# Minibinder variants against cobalamin biosynthesis protein CbiX

The target is the bacterial cobalamin biosynthesis protein CbiX.

Target sequence: MSRTKRAVLLVGHGAPAADCPRELVTRLEALEGRRVASGGGPPGPPSAEERELEAKLRAWPRTPENDPYRAGIERLAAELAPLLDGTELLVAYSEFCAPTLAGAVATAVQRGAAEIAVVPSMLTPGGVHAEVEIPEAIARLRAEHPSVALRYAWPFDLSPVARLLAAQLARDLG

Starting binder sequence: SREAYAAAFIDRFLREQAKKKFADPDDQELVMKIIRLMYANGHTYKQLRIFLRVVAKQGPATLPAMYRKIS

A model of the two together, with the target as the first chain:
Amino acid sequence: MSRTKRAVLLVGHGAPAADCPRELVTRLEALEGRRVASGGGPPGPPSAEERELEAKLRAWPRTPENDPYRAGIERLAAELAPLLDGTELLVAYSEFCAPTLAGAVATAVQRGAAEIAVVPSMLTPGGVHAEVEIPEAIARLRAEHPSVALRYAWPFDLSPVARLLAAQLARDLG
Amino acid sequence: SREAYAAAFIDRFLREQAKKKFADPDDQELVMKIIRLMYANGHTYKQLRIFLRVVAKQGPATLPAMYRKIS
């Protein structure tokens, strides 16, 4: 008898790979800018060149040396995964790095998830990524995957966050 | 509502950036009028950020025509 399958998505903002060629980043930004500025209404879909370049930059090979941000998120994911009682954990990035939120949701759905909980990596409220960008993505993904319950685990209860900080201070101060 | 809350966040953040990119307060207000209309028409925050970058590079002379087109 199957049970409702859940997945968790840990979302980082992402960082560009340090060795990514600057000219490719500049080219992508120019393509995005022309598309956004080309009319009075919402922009159409990106061109094949824009999509290919964006995918190339997001998929640029990552190491702890050229992307310490991703390495840090993966270390957090490794600590989080055993705490989820067998629930699958996926990592996704809002910008710069693969997989995207959309890609991670698609993977979870392919693996049979009926519920997906999205948790951001930032601790405190008030930033545009947690307050605007992730909710915008979730709203679009809900429309694309209407049979899946997408939940946003935000904002955090700050009491446990404060205890984390206090514990760290006790260790360092001694 | 979340949409109204998000709109207020976007307005605050992008107004701070517009102040850095345009010296004239009238230009700052005009670009923010365009941004609010773009958001109401379905643009995402990322698209609004890109738009502001583009028009800052182009300069304020393009803003009146853009406003007429979208309004």

Every statement about binding rests on a prediction of the interface, so structures and outcomes alike are computed rather than measured.

## Binder helix 3 and the surface it faces

The first design carries p.Arg49Lys, which is computed to be neutral relative to the starting binder. Arg49, in binder helix 3, forms salt bridges with target Glu95 and Glu133, whereas lysine only grazes Glu95. Keeping a positive charge near these acids may be enough, even without direct pairing. The starting sequence remains the parent, the best design so far and the basis for the next change.

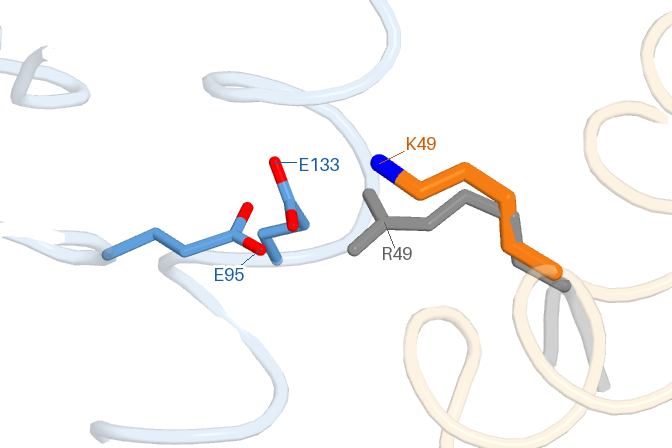
Close-up of p.Arg49Lys with target Glu95 and Glu133, showing the old side chain in gray, the new one in orange and target residues in blue. These views use one predicted model apiece and draw its polar contacts as dashes; only those that persist from model to model count as bonds in the text.

Farther along helix 3, p.Val54Tyr is computed to be strongly favorable. Valine touches only target Gly33, while tyrosine lies across Gly33, Arg34 and Ala37, and binder Phe51 also comes to rest on Ala37. Glycine and alanine leave room on a helix surface, and the broad ring probably covers it better than valine can. This design becomes the parent.

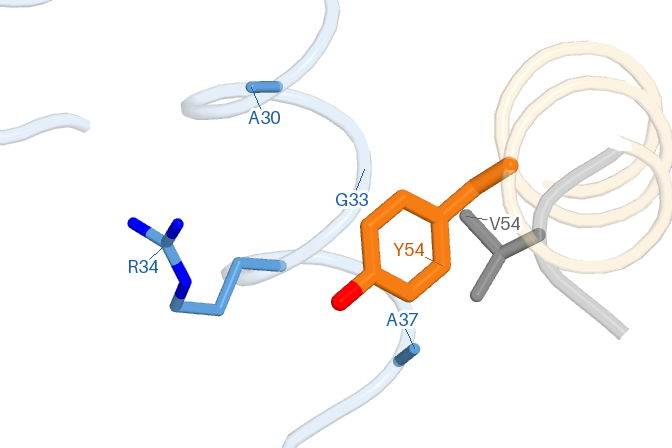
The p.Val54Tyr change beside target Ala30, Gly33, Arg34 and Ala37.

Together, p.Tyr5Val and p.Phe51Glu are computed to be strongly unfavorable. In helix 1, position 5 loses a marginal contact with target Glu131. Binder Glu51 still sits against target Ala37 and adds a hydrogen bond to its backbone, but binder His43 loses its packing against target Gly41 and Pro42. Placing a carboxylate where a nonpolar ring sat may be costly, although neither change is tested alone. Both are dropped.

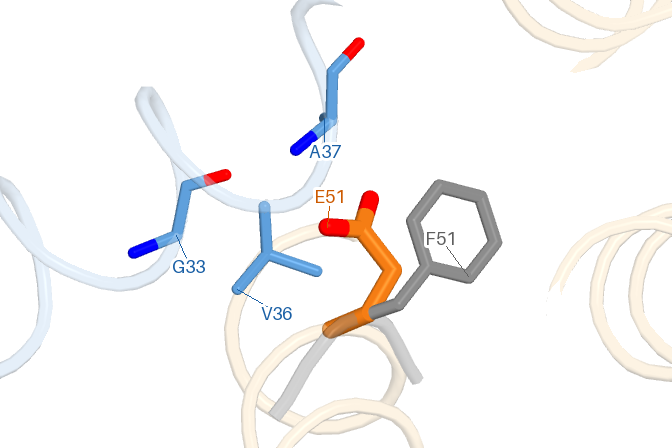
The p.Phe51Glu change with target Gly33, Val36 and Ala37.

With p.Arg53Trp, the result is computed to be unfavorable. The helix 3 arginine both lies against target Glu29 and pairs with its charge. Tryptophan keeps only the packing, and the salt bridge from binder Lys57 to Glu29 disappears too. This acidic spot seems to prefer a complementary charge to a large ring, and Arg53 stays.

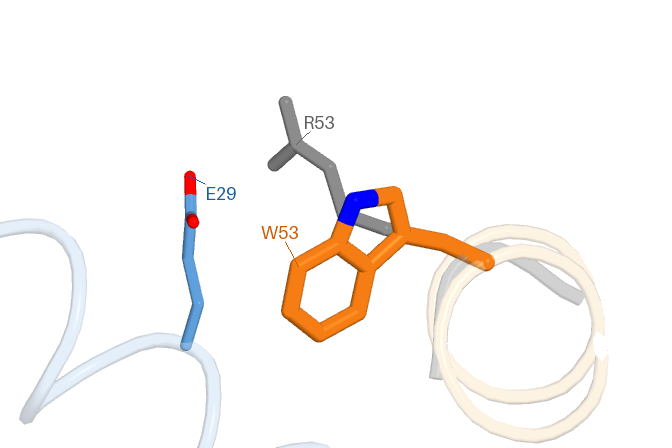
The p.Arg53Trp change next to target Glu29.

## Around target Val36 and the glycine-proline loop

In the binder loop before helix 3, p.His43Phe is computed to be favorable. Histidine contacts target Gly41 and Pro42 and hydrogen-bonds to the Gly41 backbone. Phenylalanine gives up that bond but keeps the packing and extends it to Val36 and Pro43. Broader nonpolar contact with valine and proline appears to outweigh the polar interaction. The change is carried forward.

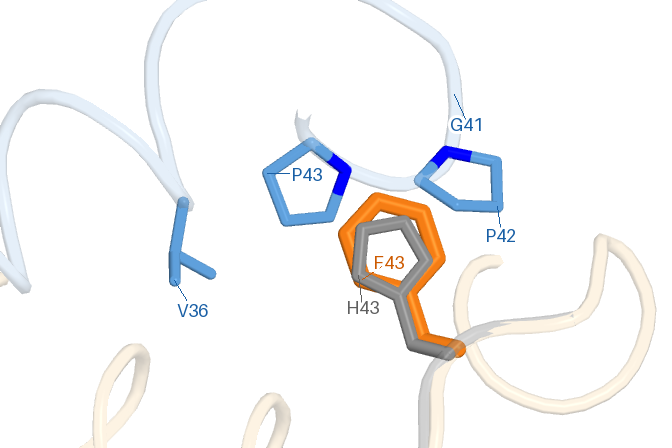
The p.His43Phe change among target Val36, Gly41, Pro42 and Pro43.

The next design pairs p.Met38Leu with p.Gln47Val and is computed to be strongly unfavorable. In helix 2, Met38 brushes target Val36, and leucine makes no lasting contact. In helix 3, Val47 retains target Val36 but lacks glutamine's reach to Pro43. Elsewhere, binder Arg53 switches its salt bridge from target Glu32 to Glu29, and binder Phe9 leaves target Gly127. New contacts from binder Thr44 and Phe51 to target Glu136 and Val36, respectively, do not compensate. The cost cannot be assigned to either change, and the parent is retained.

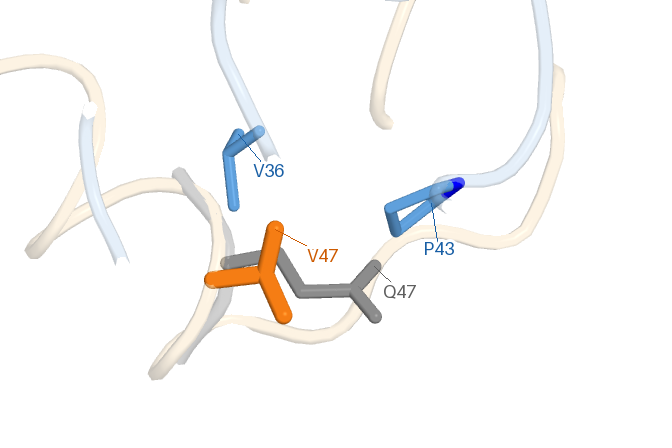
The p.Gln47Val change with target Val36 and Pro43.

At the same position, p.Gln47Glu is computed to make little difference. Glutamate has nearly the shape of glutamine and preserves the contacts with target Val36 and Pro43, so the site seems to tolerate a negative charge. The parent keeps Gln47.

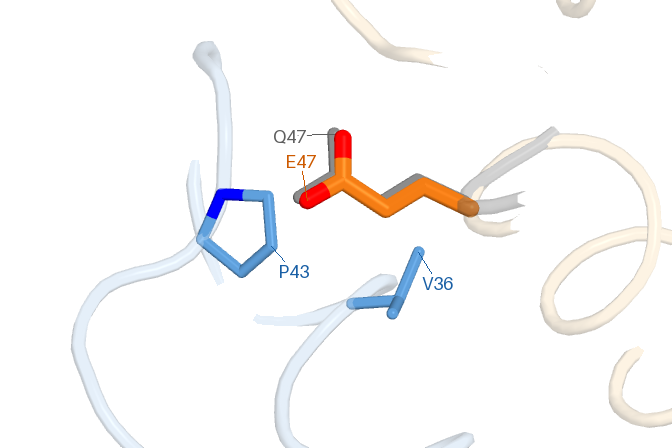
The p.Gln47Glu change facing target Val36 and Pro43.

Combining p.Thr44Asn and p.Ile50Phe is computed to be highly unfavorable. Loop position 44 only skims target Glu136 with either side chain, and position 50 in helix 3 meets target Glu32 and Val36 both before and after. These contacts do not explain the result. The ring may fit poorly in isoleucine's place, but the loop change could also be responsible. Neither is kept.

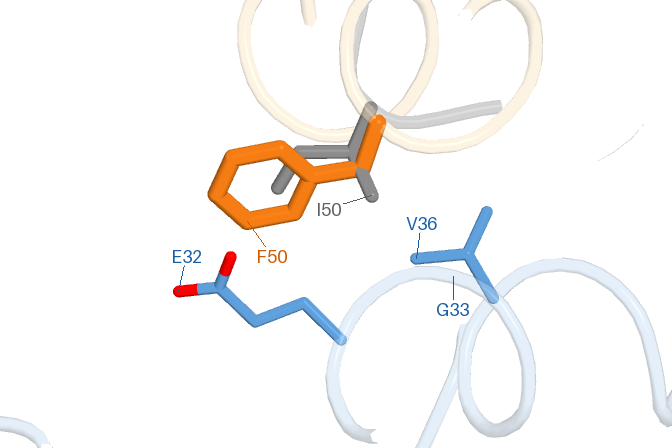
The p.Ile50Phe change beside target Glu32, Gly33 and Val36.

A design with p.Asn41Lys and p.Ile70Phe is computed to be favorable. Position 41, in helix 2, stays at the fringe of target Gly40 and Pro42. In helix 4, Phe70 keeps isoleucine's contact with target Gly40 and adds Ala37, while neighboring binder Lys69 settles against target Ser38. The added helix 4 packing is a plausible cause, though a contribution from Lys41 cannot be excluded. Both changes enter the parent.

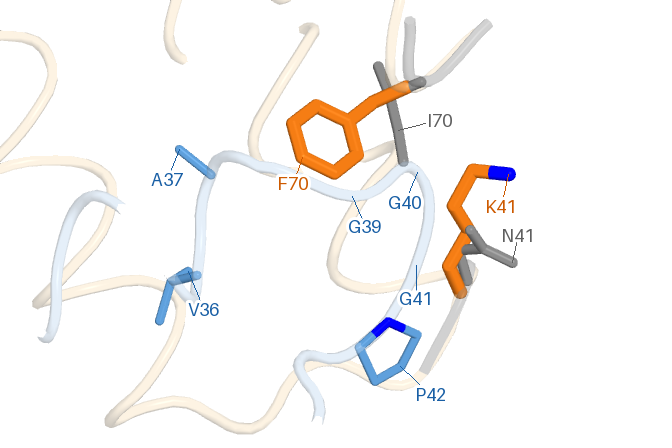
The p.Ile70Phe and p.Asn41Lys changes with target Val36, Ala37 and Gly39 through Pro42.

## Binder helices 1 and 3 near target Val128 and Pro43

In helix 1, p.Phe13Asp is computed to be neutral. Aspartate touches target Val128, as phenylalanine does. That such different side chains perform alike suggests this contact contributes little. Phe13 is retained.

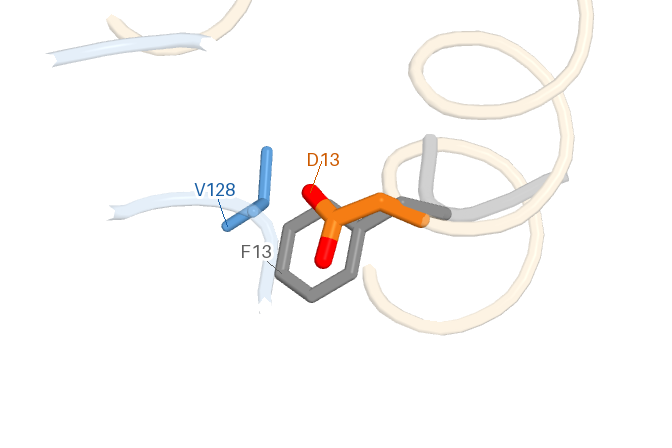
The p.Phe13Asp change next to target Val128.

Back in helix 3, p.Gln47Asp leaves computed binding about the same. The shorter side chain holds on to target Pro43 but no longer reaches Val36, so that contact appears dispensable at this position. The parent is unchanged.

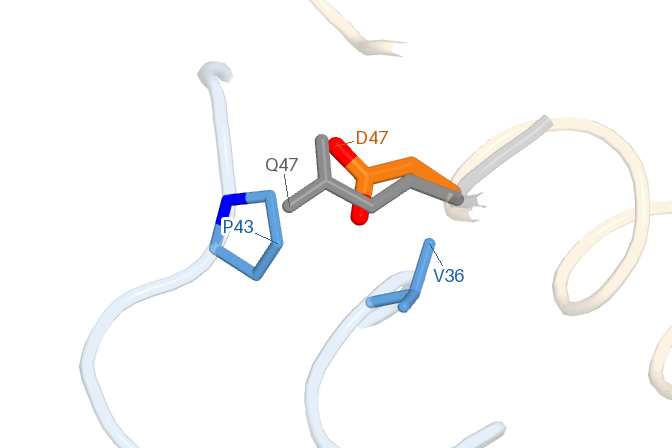
The p.Gln47Asp change with target Val36 and Pro43.

The change p.Tyr5Arg is computed to have no appreciable effect. In the current parent, Tyr5 of helix 1 rests against target Glu131, whereas arginine finds no stable partner. The tyrosine contact seems minor, and a nearby opposite charge does not guarantee a salt bridge. Tyr5 stays.

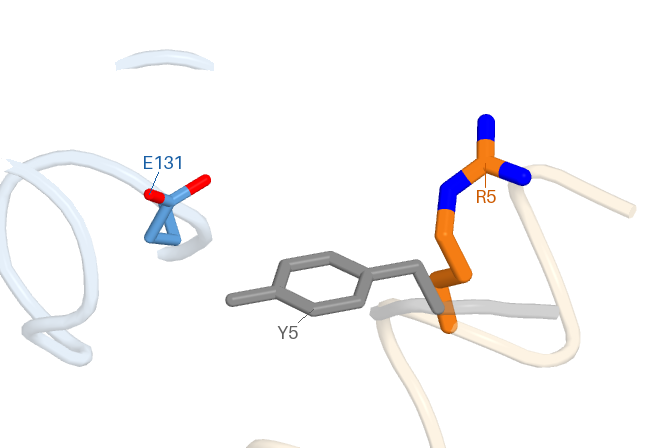
The p.Tyr5Arg change near target Glu131.

One helical turn away, p.Phe9Leu is computed to be favorable. Phenylalanine contacts target Gly126 and Glu131 in the parent, and leucine keeps both while also engaging Val132. The smaller, branched side chain may follow this surface more closely than a flat ring. This design is the new parent.

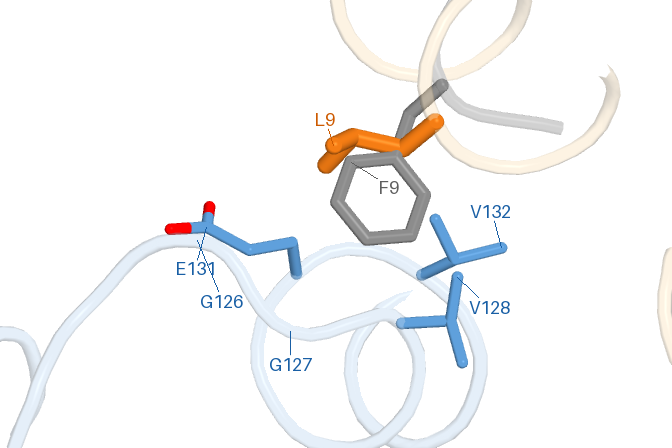
The p.Phe9Leu change among target Gly126, Gly127, Val128, Glu131 and Val132.

On that parent, p.Gln47Met is computed to be unfavorable. Methionine keeps target Pro43 and loses Val36, but aspartate does the same without penalty, so this loss is an unlikely explanation. Helix 1 contacts also shift: binder Leu9 leaves target Gly126 and Glu131, and binder Ile10 leaves Val132. Binder Tyr5 instead meets target Val128 and Val132 and hydrogen-bonds to the Gly126 backbone. This distant rearrangement may account for the cost. The change is dropped.

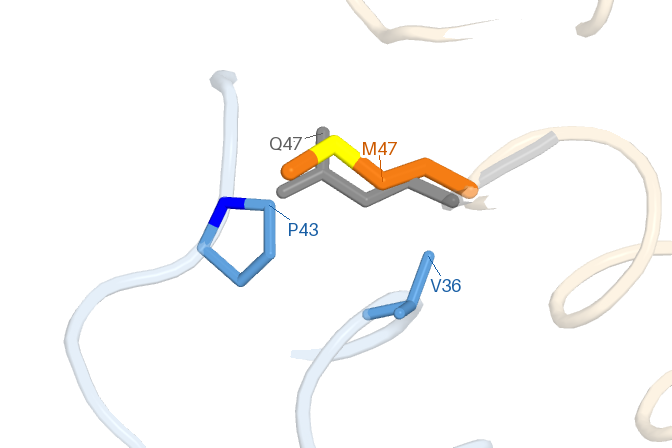
The p.Gln47Met change beside target Val36 and Pro43.

Repeated with Leu9 in place, p.Gln47Asp is again computed to be neutral. Aspartate retains target Pro43 without Val36, and this time binder Lys69 also loses its packing against target Ser38. A short polar residue still seems acceptable here, but the parent keeps glutamine.

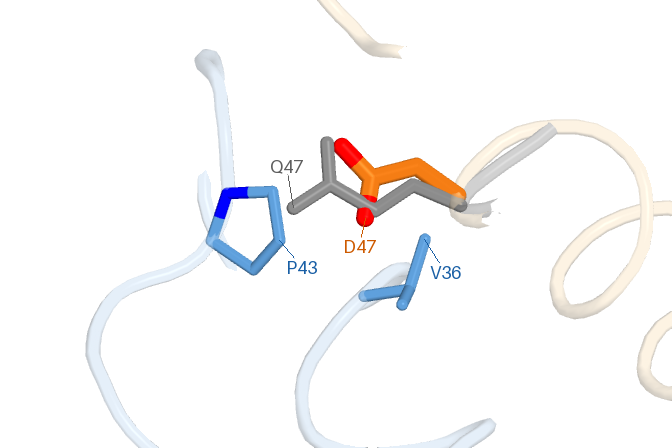
The p.Gln47Asp change facing target Val36 and Pro43.

The helix 3 changes p.Tyr45Phe and p.Lys57Ala are jointly computed to be neutral. Phe45 keeps target Val128, Val132 and the backbone hydrogen bond to Glu136, but loses tyrosine's contact with Glu133. Ala57 gives up the salt bridge to target Glu29, while binder Lys46 gains one with target Glu54. The hydroxyl and the Lys57 charge may be dispensable, or the new pairing may offset their loss. Neither change is adopted.

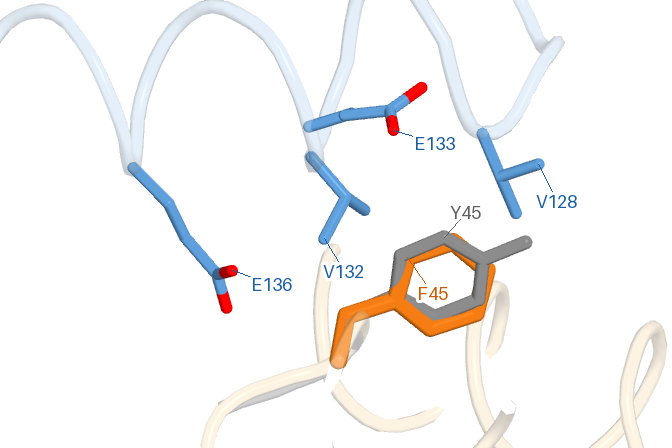
The p.Tyr45Phe change with target Val128, Val132, Glu133 and Glu136.

## The whole interface

The best design carries p.Phe9Leu, p.Asn41Lys, p.His43Phe, p.Val54Tyr and p.Ile70Phe. This set is computed to be strongly favorable relative to the start, and the interface is predicted with confidence.

Best binder sequence: SREAYAAALIDRFLREQAKKKFADPDDQELVMKIIRLMYAKGFTYKQLRIFLRYVAKQGPATLPAMYRKFS

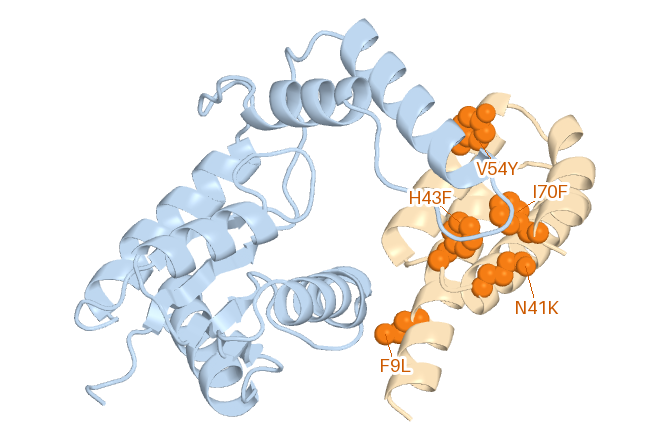
The whole final complex, with the target in pale blue, the binder in pale orange and side chains that differ from the start as orange spheres.

The predictions favor aromatic coverage of the target from Gly33 to Pro43. Binder Tyr54 gives the largest gain, Phe43 suits the glycine-proline loop, and Phe70 is favored when introduced with Lys41. Binder Ile50 and Phe51 add nonpolar contact with the same target helix. On the patch around target Val128 and Val132, leucine is preferred to phenylalanine at binder position 9, alongside Ile10 and an aromatic ring at 45.

Near the target's glutamates, the predictions support arginine at binder position 53 and either arginine or lysine at 49. Position 47 accepts the polar residues glutamine, glutamate and aspartate, while positions 5 and 13 appear permissive. The changes to avoid are tryptophan at 53, methionine at 47, and the binder combinations Val5 with Glu51, Leu38 with Val47, and Asn44 with Phe50, whose individual costs remain unresolved.